# Replacements in an antibody Fv against a LiaF-like domain

The target is the cell wall-active antibiotics response LiaF-like C-terminal domain-containing protein of Streptococcus oralis.

Target sequence: MEVAFGDAKIYYDNAEMLGDFATLNIEVAFGNATVYVPQHWRVDLKVETSFGAAKADAPVAPTSKTLIIRGEVAFGKLGVVYVK

Starting Fv, with heavy (HC) and light (LC) chains each numbered sequentially: VH: DVQLQESGPSLVKPSQTLSLTCSVTGDSVSVGQWSWIRKFPGNRLEYMGFVFVSGSTYYNPSLKSRISITRDTSKNQYYLDLNSVTTEDTATYYCANNDLDYWGQGTLVTVSA VL: DIVLTQSPATLSVTPGNSVSLSCRASQSVSDFLHWYQQKSHESPRLLIKYASELASGIPSRFSGSGSGTDFTLSINSVETEDFGMYFCQQSYNGQVTFGGGTKLEIK

The predicted pose of the binder on its target:
């Protein structure tokens, strides 16, 4: 379980997903949380929001790898950014 | 339509625990985030804390050792317990969803010997 | 902590005129600044989310602007129902804090 306060950055830009799916559990209480992922991943956002927002950019390339992001957003924003 | 209503004592003695109930209708306590806010004399508002859908809590650091927010899903209620109160805890207490767009009417709690 | 300073403390206005209320943060809160109205003996009412997004059911005469540290709530053509207290609130950087409020009253 990840809990984000203020400006939090979570980097998967150099990560390798061993299977086809991985799960990140996150609770965003305040500020911006940004998850950086490789362009060959798809992100599936399954977060609940109260005051906040959650958004993922569209994948830039075909992909067989999926990061599932679960959790809640309270007073913050959750963003997903694909990196080269 | 979500409605919230605070209930509890209007007078509490110093050093005791202030305990309030928020009754929720029009939504389920188990599927939302629920908060407590108080307004001191002189129009100063303080956010006290909330409970996530998961049951995890966030508490204002100024209250962290004294505050507890809990839920009872069978009654569709959630609760505030504030321990070791002083006269400085005299305030109007509001329950609200964590979007802060649905608020209860507020209940004045006076802490006095 | 992030301190929100609202000015003026009291603003007197004749209905039909327009007003602007200021909220200044002691450090950047990005666009995580929200506005509430509280009339006498009522609970607070959300007006504006994220500096400029009008909350559901709020009349279009209300608008918000700003980012970072300087924020403004504007009321175009004040109506008699608009008198009361106005609070800004930030939800950035680990805490939720409120400003001290601006009282809008009839001139």
């Amino acid at each position: 379980m990840e809990v984000a306060f203020g400006d939090a950055k979570i980097y998967y830009d150099n990560a390798e997903m061993l299977g086809d799916f991985a799960t990140l559990n996150i609770e965003v209480a305040f500020g911006n949380a940004t998850v950086y992922v490789p362009q060959h991943w798809r992100v599936d956002l399954k977060v609940e929001t109260s005051f906040g927002a959650a958004k993922a950019d569209a994948p830039v390339a075909p992909t067989s790898k999926t990061l599932i992001i679960r959790g809640e957003v309270a007073f913050g924003k959750l963003g997903v950014v694909y990196v080269k | 339509d979500v409605q919230l209503q605070e209930s509890g004592p209007s007078l509490v003695k110093p050093s005791q625990t202030l305990s309030l109930t928020c009754s929720v209708t029009g939504d389920s306590v188990s599927v939302g985030q629920w908060s407590w806010i108080r307004k001191f004399p002189g129009n100063r508002l303080e956010y006290m804390g909330f409970v996530f859908v998961s049951g995890s809590t966030y508490y204002n650091p100024s209250l962290k050792s004294r505050i507890s927010i809990t839920r009872d899903t069978s009654k569709n209620q959630y609760y505030l317990d504030l321990n070791s109160v002083t006269t400085e805890d005299t305030a109007t207490y509001y329950c609200a969803n964590n979007d802060l767009d649905y608020w209860g009417q507020g209940t004045l709690v006076t802490v006095s010997a | 902590d992030i301190v929100l300073t609202q000015s003026p403390a009291t603003l007197s206005v004749t209905p039909g005129n327009s007003v602007s209320l200021s909220c200044r943060a002691s450090q950047s809160v990005s666009d995580f600044l929200h506005w509430y109205q509280q009339k006498s003996h009522e609970s607070p009412r959300l007006l504006i989310k994220y500096a400029s997004e009008l909350a559901s059911g709020i009349p279009s005469r209300f608008s918000g602007s700003g980012s970072g540290t300087d924020f403004t709530l504007s009321i175009n053509s004040v109506e008699t129902e608009d008198f009361g207290m106005y609070f800004c609130q930030q939800s950035y950087n680990g805490q939720v804090t409120f400003g001290g409020g601006t009282k809008l009253e009839i001139k």

Every structure and binding effect described here comes from computation, with none measured at the bench.

## HC S56→N + LC F32→Y

The starting design, our current lead, has no reliably predicted position on the target, so neither HC S56 in CDR-H2 nor LC F32 in CDR-L1 has assignable contacts. With an amide at the former and an added hydroxyl at the latter, the variant scores level with the lead. Its placement remains uncertain, and the lead is unchanged.

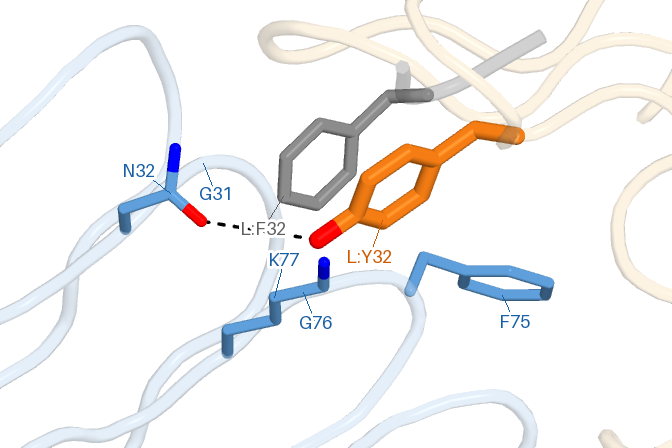
LC F32→Y, with the old side chain in gray, the new one in orange, and target G31, N32, F75, G76 and K77 in blue. Only one of the repeated predictions is pictured each time, with dashes for its possible hydrogen bonds; the text follows the consensus of the predictions, so the two can differ.

## HC Y58→F

This replacement removes the hydroxyl from a CDR-H2 tyrosine whose partners are still unknown. Predicted binding is about the same, and the variant is set aside. The hydroxyl seems to matter little at this stage.

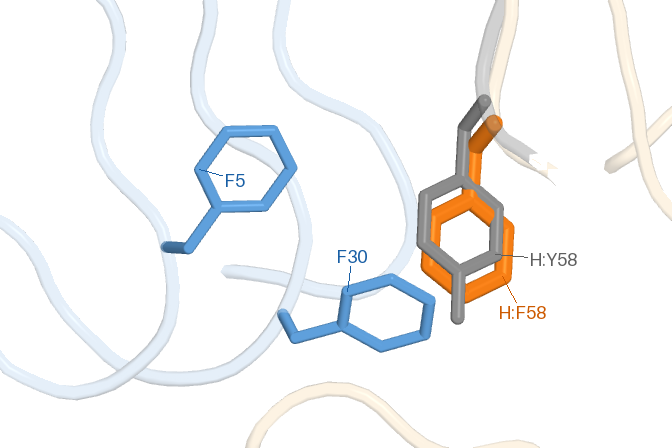
HC Y58→F beside target F5 and F30.

## HC V53→L + HC N98→P + LC S91→Y

These replacements enlarge a hydrophobic CDR-H2 residue, put proline into CDR-H3 and swap a small CDR-L3 serine for an aromatic ring. The result is a poorer predicted binder and is dropped. Proline restricts the backbone and tyrosine needs room, but without a dependable model, no single replacement can be blamed.

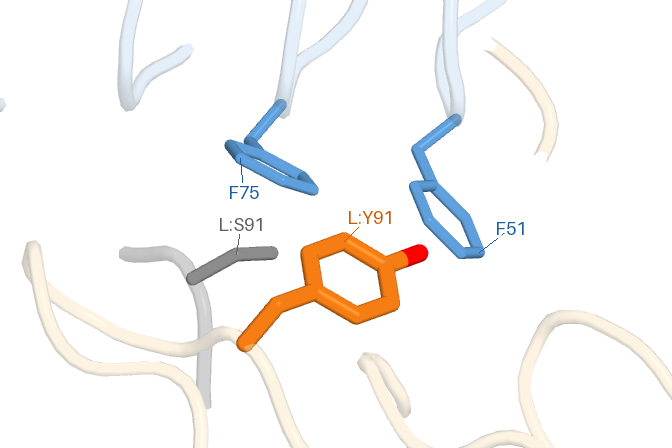
LC S91→Y with target F51 and F75.

## HC V31→F + LC F32→I

CDR-H1 gains a ring while CDR-L1 trades one for a branched aliphatic side chain. This variant scores below the current lead. It too lacks a settled position, leaving the cause open.

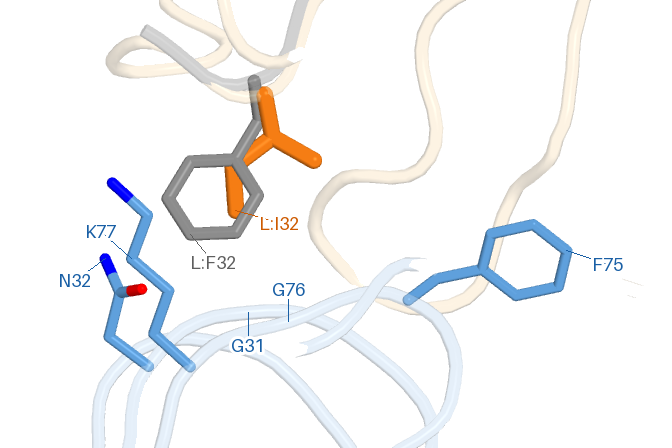
LC F32→I near target G31, N32, F75, G76 and K77.

## LC Y50→F + LC Y92→F

Two tyrosines, in CDR-L2 and CDR-L3, lose their hydroxyls and keep their rings. The prediction hardly moves, so the lead stays. Docking is still ambiguous, which makes this a weak test of either hydroxyl.

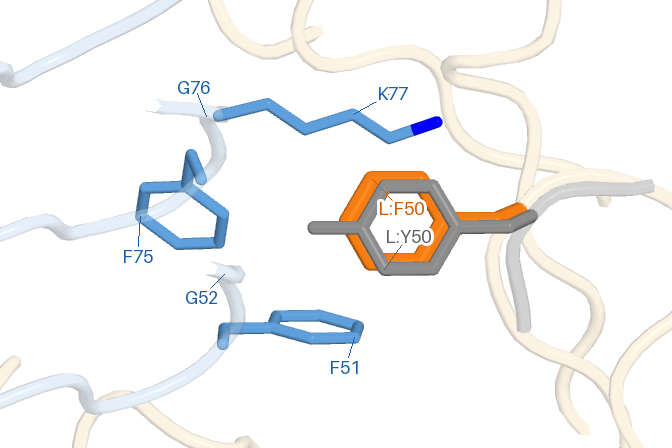
LC Y50→F with target F51, G52, F75, G76 and K77.

## LC F32→T + LC G94→L

A small polar residue takes the place of the CDR-L1 ring, and leucine replaces a flexible CDR-L3 glycine. The variant scores about even with the current lead and is not kept. With both designs poorly placed, the tie says little about what either position prefers.

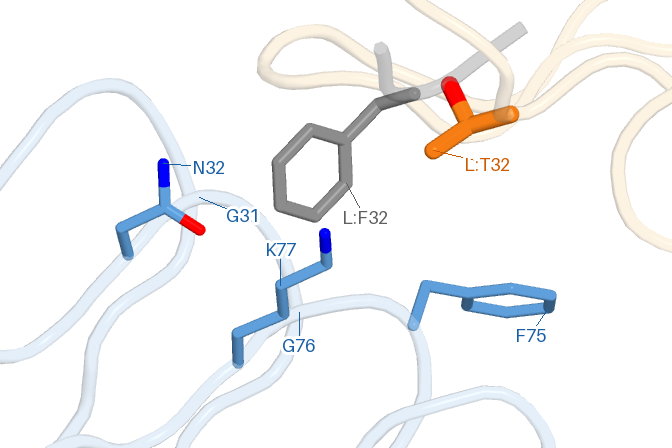
LC F32→T beside target G31, N32, F75, G76 and K77.

## HC D99→E + HC L100→I

In CDR-H3, the acid grows by one carbon and its neighbor's branch moves closer to the backbone. Conservative as they are, these replacements give a poorer predicted binder. This short loop may be sensitive to shape, although there are no trustworthy contacts to confirm it.

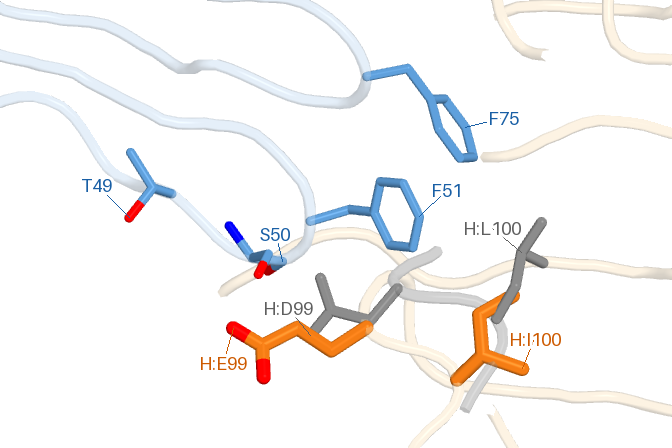
HC D99→E + HC L100→I with target T49, S50, F51 and F75.

## LC S91→R

The small CDR-L3 serine becomes long and positively charged. The variant scores below the current lead, again without a clear binding position. Both arginine and the earlier tyrosine appear in poorer variants, suggesting limited room here.

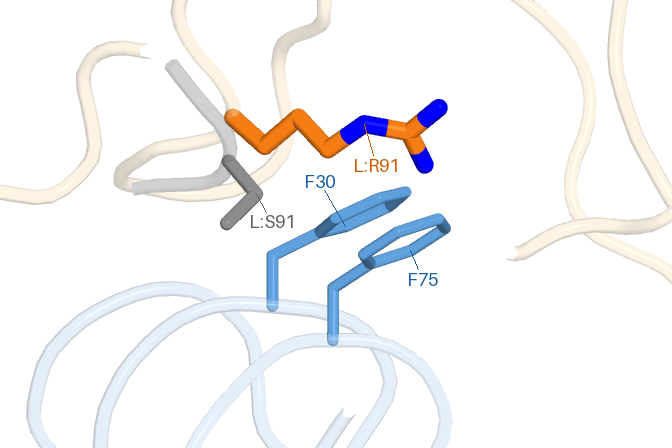
LC S91→R near target F30 and F75.

## LC Q95→G

This replacement removes the side chain of a CDR-L3 glutamine with no established partners. The variant is a better predicted binder and becomes the current lead.

The Fv now takes up a defined position on the target. LC G95 only grazes target F30, so the gain is probably indirect: glycine may clear an obstruction or let the loop adopt a better-fitting shape.

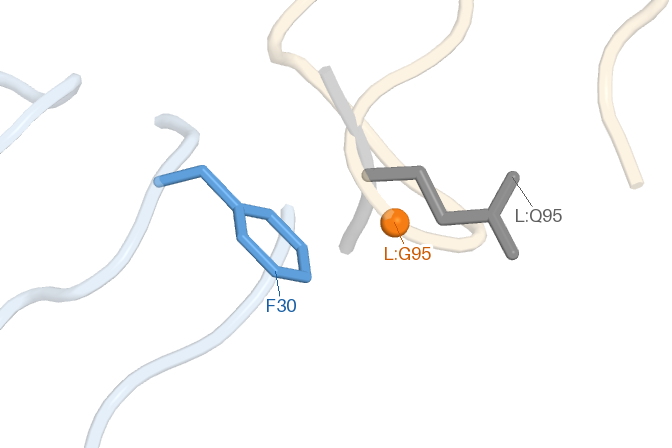
LC Q95→G beside target F30.

## LC F32→K

In the new lead, LC F32 rests against target G31, N32, G76 and K77. With lysine there, the variant scores below the lead and is discarded.

The model also loses its well-defined placement. Target glycines leave backbone exposed for a ring to cover, whereas lysine offers no flat face and brings a positive charge near target K77. Either could contribute to the loss.

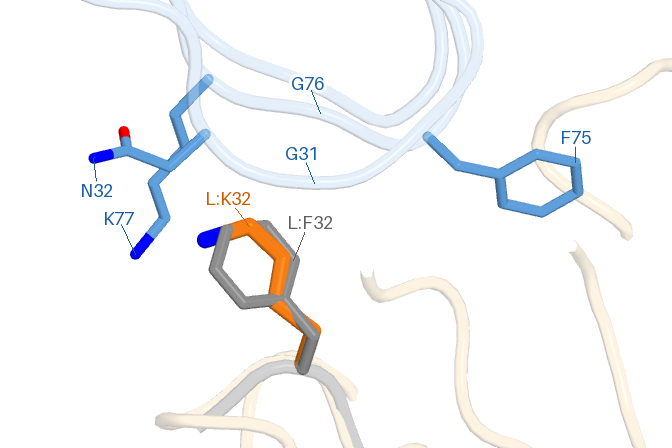
LC F32→K, laid onto the earlier design's pose, with target G31, N32, F75, G76 and K77.

## HC D99→K

HC D99 lies against target S50 and F51, hydrogen-bonding to the serine and to the phenylalanine's backbone. Reversing its charge leaves predicted binding about unchanged, and the lead keeps aspartate.

HC K99 retains contact with target S50 but loses the hydrogen bonds. They may add little net benefit, since polar groups must give up water to form them.

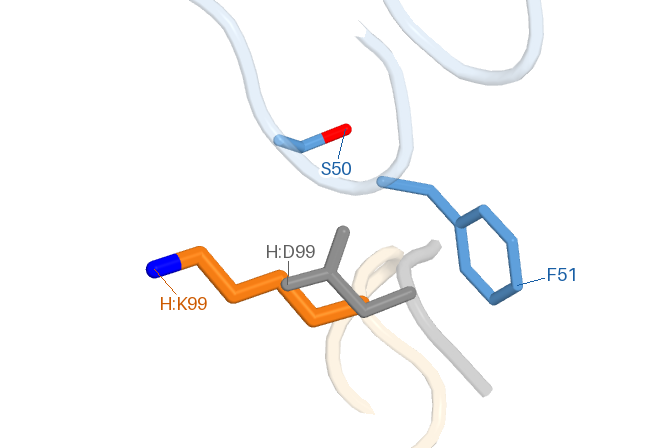
HC D99→K with target S50 and F51.

## HC V53→I

HC V53 leans on target E72 and hydrogen-bonds to it through its own backbone. Isoleucine, one carbon larger, scores above the current lead and is carried forward.

HC I53 keeps those interactions and also reaches target E48, while neighboring HC F52 gains contact with target A74. The extra carbon probably improves the fit against the glutamates' aliphatic stems. Isoleucine also preserves valine's branching next to the backbone, unlike the leucine tried earlier in a combination.

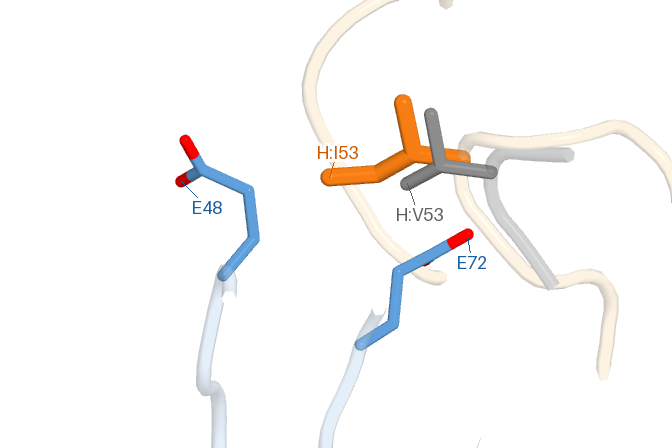
HC V53→I beside target E48 and E72.

## HC Y58→V + HC L100→R

HC Y58 contacts target F5 and F30, while HC L100 sits against target F51 and F75. Together, the replacements make a better predicted binder, and both enter the lead.

HC V58 touches target A29 and F30. HC R100 keeps leucine's partners, plausibly because arginine's long stem and flat, charged tip suit aromatic rings.

Elsewhere, HC F50 picks up target F30, LC L46 meets target F51, and LC Y50 shifts its hydrogen bond from the backbone of target F51 to that of F75. LC S91 loses its packing against target F75, and LC Y92 its backbone hydrogen bond with target G31. The gain may reflect this wider resettling and cannot be assigned to either replacement alone.

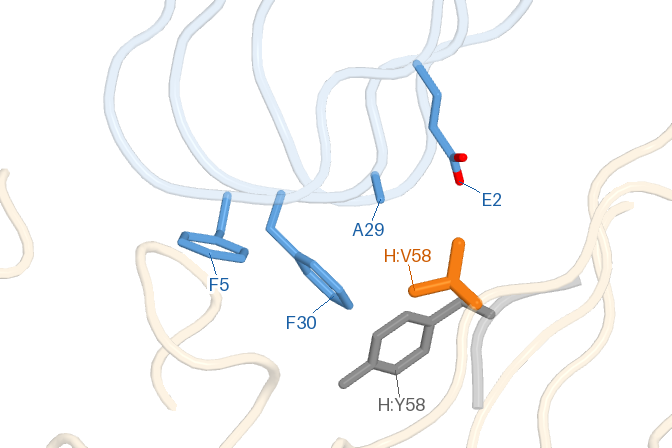
HC Y58→V with target E2, F5, A29 and F30.

## HC S56→N + LC S52→T

HC S56 hydrogen-bonds to target E27, and LC S52 in CDR-L2 makes no lasting contact. The variant scores on a par with the current lead, which stays. HC N56 preserves the bond and lies more closely against the glutamate, apparently to little effect, while LC T52 remains uninvolved.

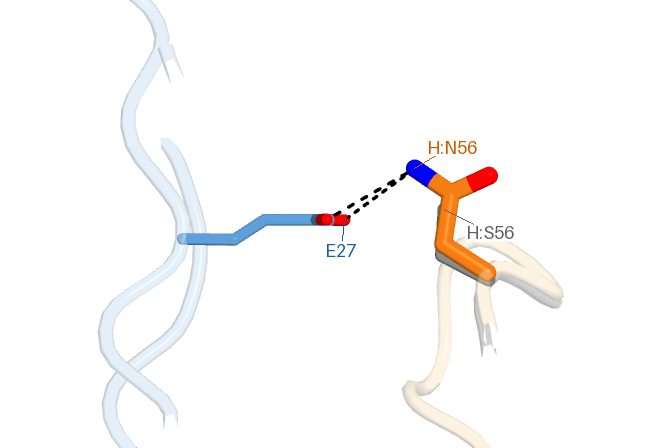
HC S56→N beside target E27.

## HC V31→S + HC S56→N + LC A51→V

Of these residues, only HC S56 consistently engages the target, at E27; HC V31 in CDR-H1 and LC A51 in CDR-L2 do not. This variant scores above the current lead and takes its place.

HC N56 again bonds to and rests on target E27, and LC Y92 regains its backbone hydrogen bond with target G31. Since asparagine brought no gain in earlier combinations, HC S31 or LC V51 may help by adjusting the loops. Neither holds a target contact, so the interface does not fully explain the result.

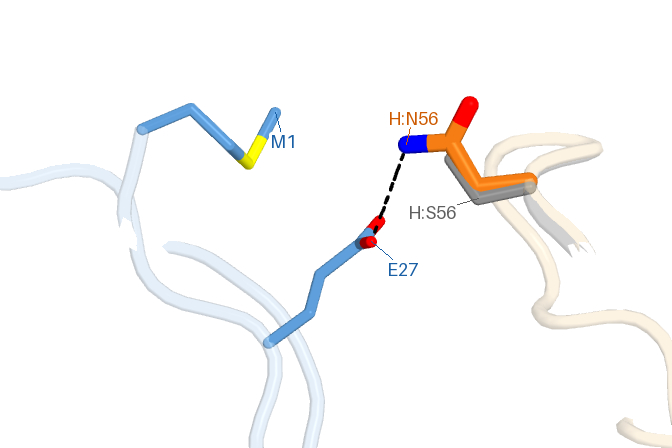
HC S56→N with target M1 and E27.

## LC Y92→Q

LC Y92 lies against target D7 and G31, hydrogen-bonds to D7, and pairs its backbone with those of target G6 and G31. With glutamine, predicted binding is much the same, and tyrosine stays. Only a hydrogen bond to target D7 survives; the contacts do not explain why losing the rest costs so little.

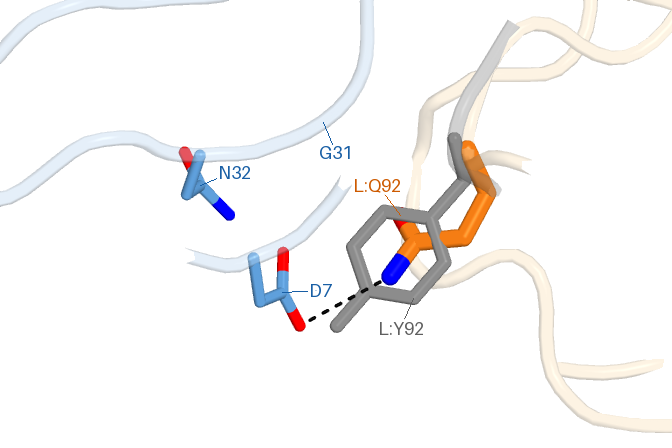
LC Y92→Q with target D7, G31 and N32.

## The resulting design

The best design carries HC V31→S + HC V53→I + HC S56→N + HC Y58→V + HC L100→R + LC A51→V + LC Q95→G. It is a far better predicted binder than the start, with a confidently modelled interface.

Final sequence: VH: DVQLQESGPSLVKPSQTLSLTCSVTGDSVSSGQWSWIRKFPGNRLEYMGFVFISGNTVYNPSLKSRISITRDTSKNQYYLDLNSVTTEDTATYYCANNDRDYWGQGTLVTVSA VL: DIVLTQSPATLSVTPGNSVSLSCRASQSVSDFLHWYQQKSHESPRLLIKYVSELASGIPSRFSGSGSGTDFTLSINSVETEDFGMYFCQQSYNGGVTFGGGTKLEIK

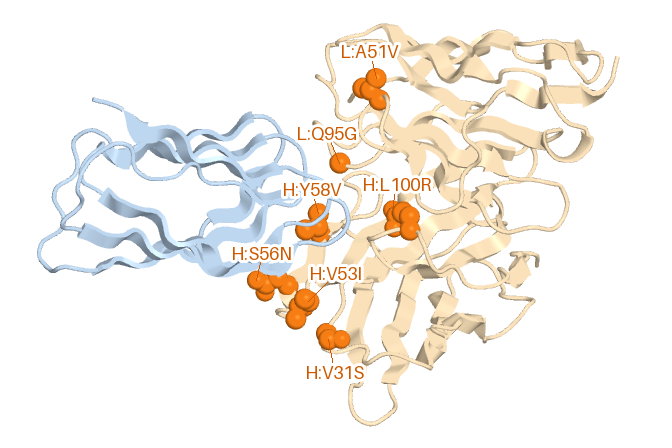
The whole final complex, with the target in pale blue, the binder in pale orange, and side chains that differ from the start as orange spheres.

## What this target wants from a binder

The predictions favor enclosing three target loop phenylalanines with aromatic rings and aliphatic surfaces. Target F30 meets HC Y47, F50 and V58 and LC V96. Target F51 meets HC R100 and LC H34, L46, K49 and Y50, while target F75 meets HC F50, N98 and R100.

The target's strands call for polar partners. HC Q33, S54 and N56 supply hydrogen bonds to the acidic patch of target E27 and E72, with isoleucine favored over valine alongside them at HC 53. LC D31 forms a salt bridge with target K77, and the LC F32 ring covers the nearby glycines.

In CDR-L3, the models favor glycine at LC 95 and a small residue at LC 91, whose backbone bonds to target G31. HC 99 tolerates lysine and LC 92 glutamine, with no predicted gain. Avoid lysine at LC 32 and bulk at LC 91, and treat HC N98→P and HC D99→E + HC L100→I with caution, as they appear only in poorer-scoring combinations.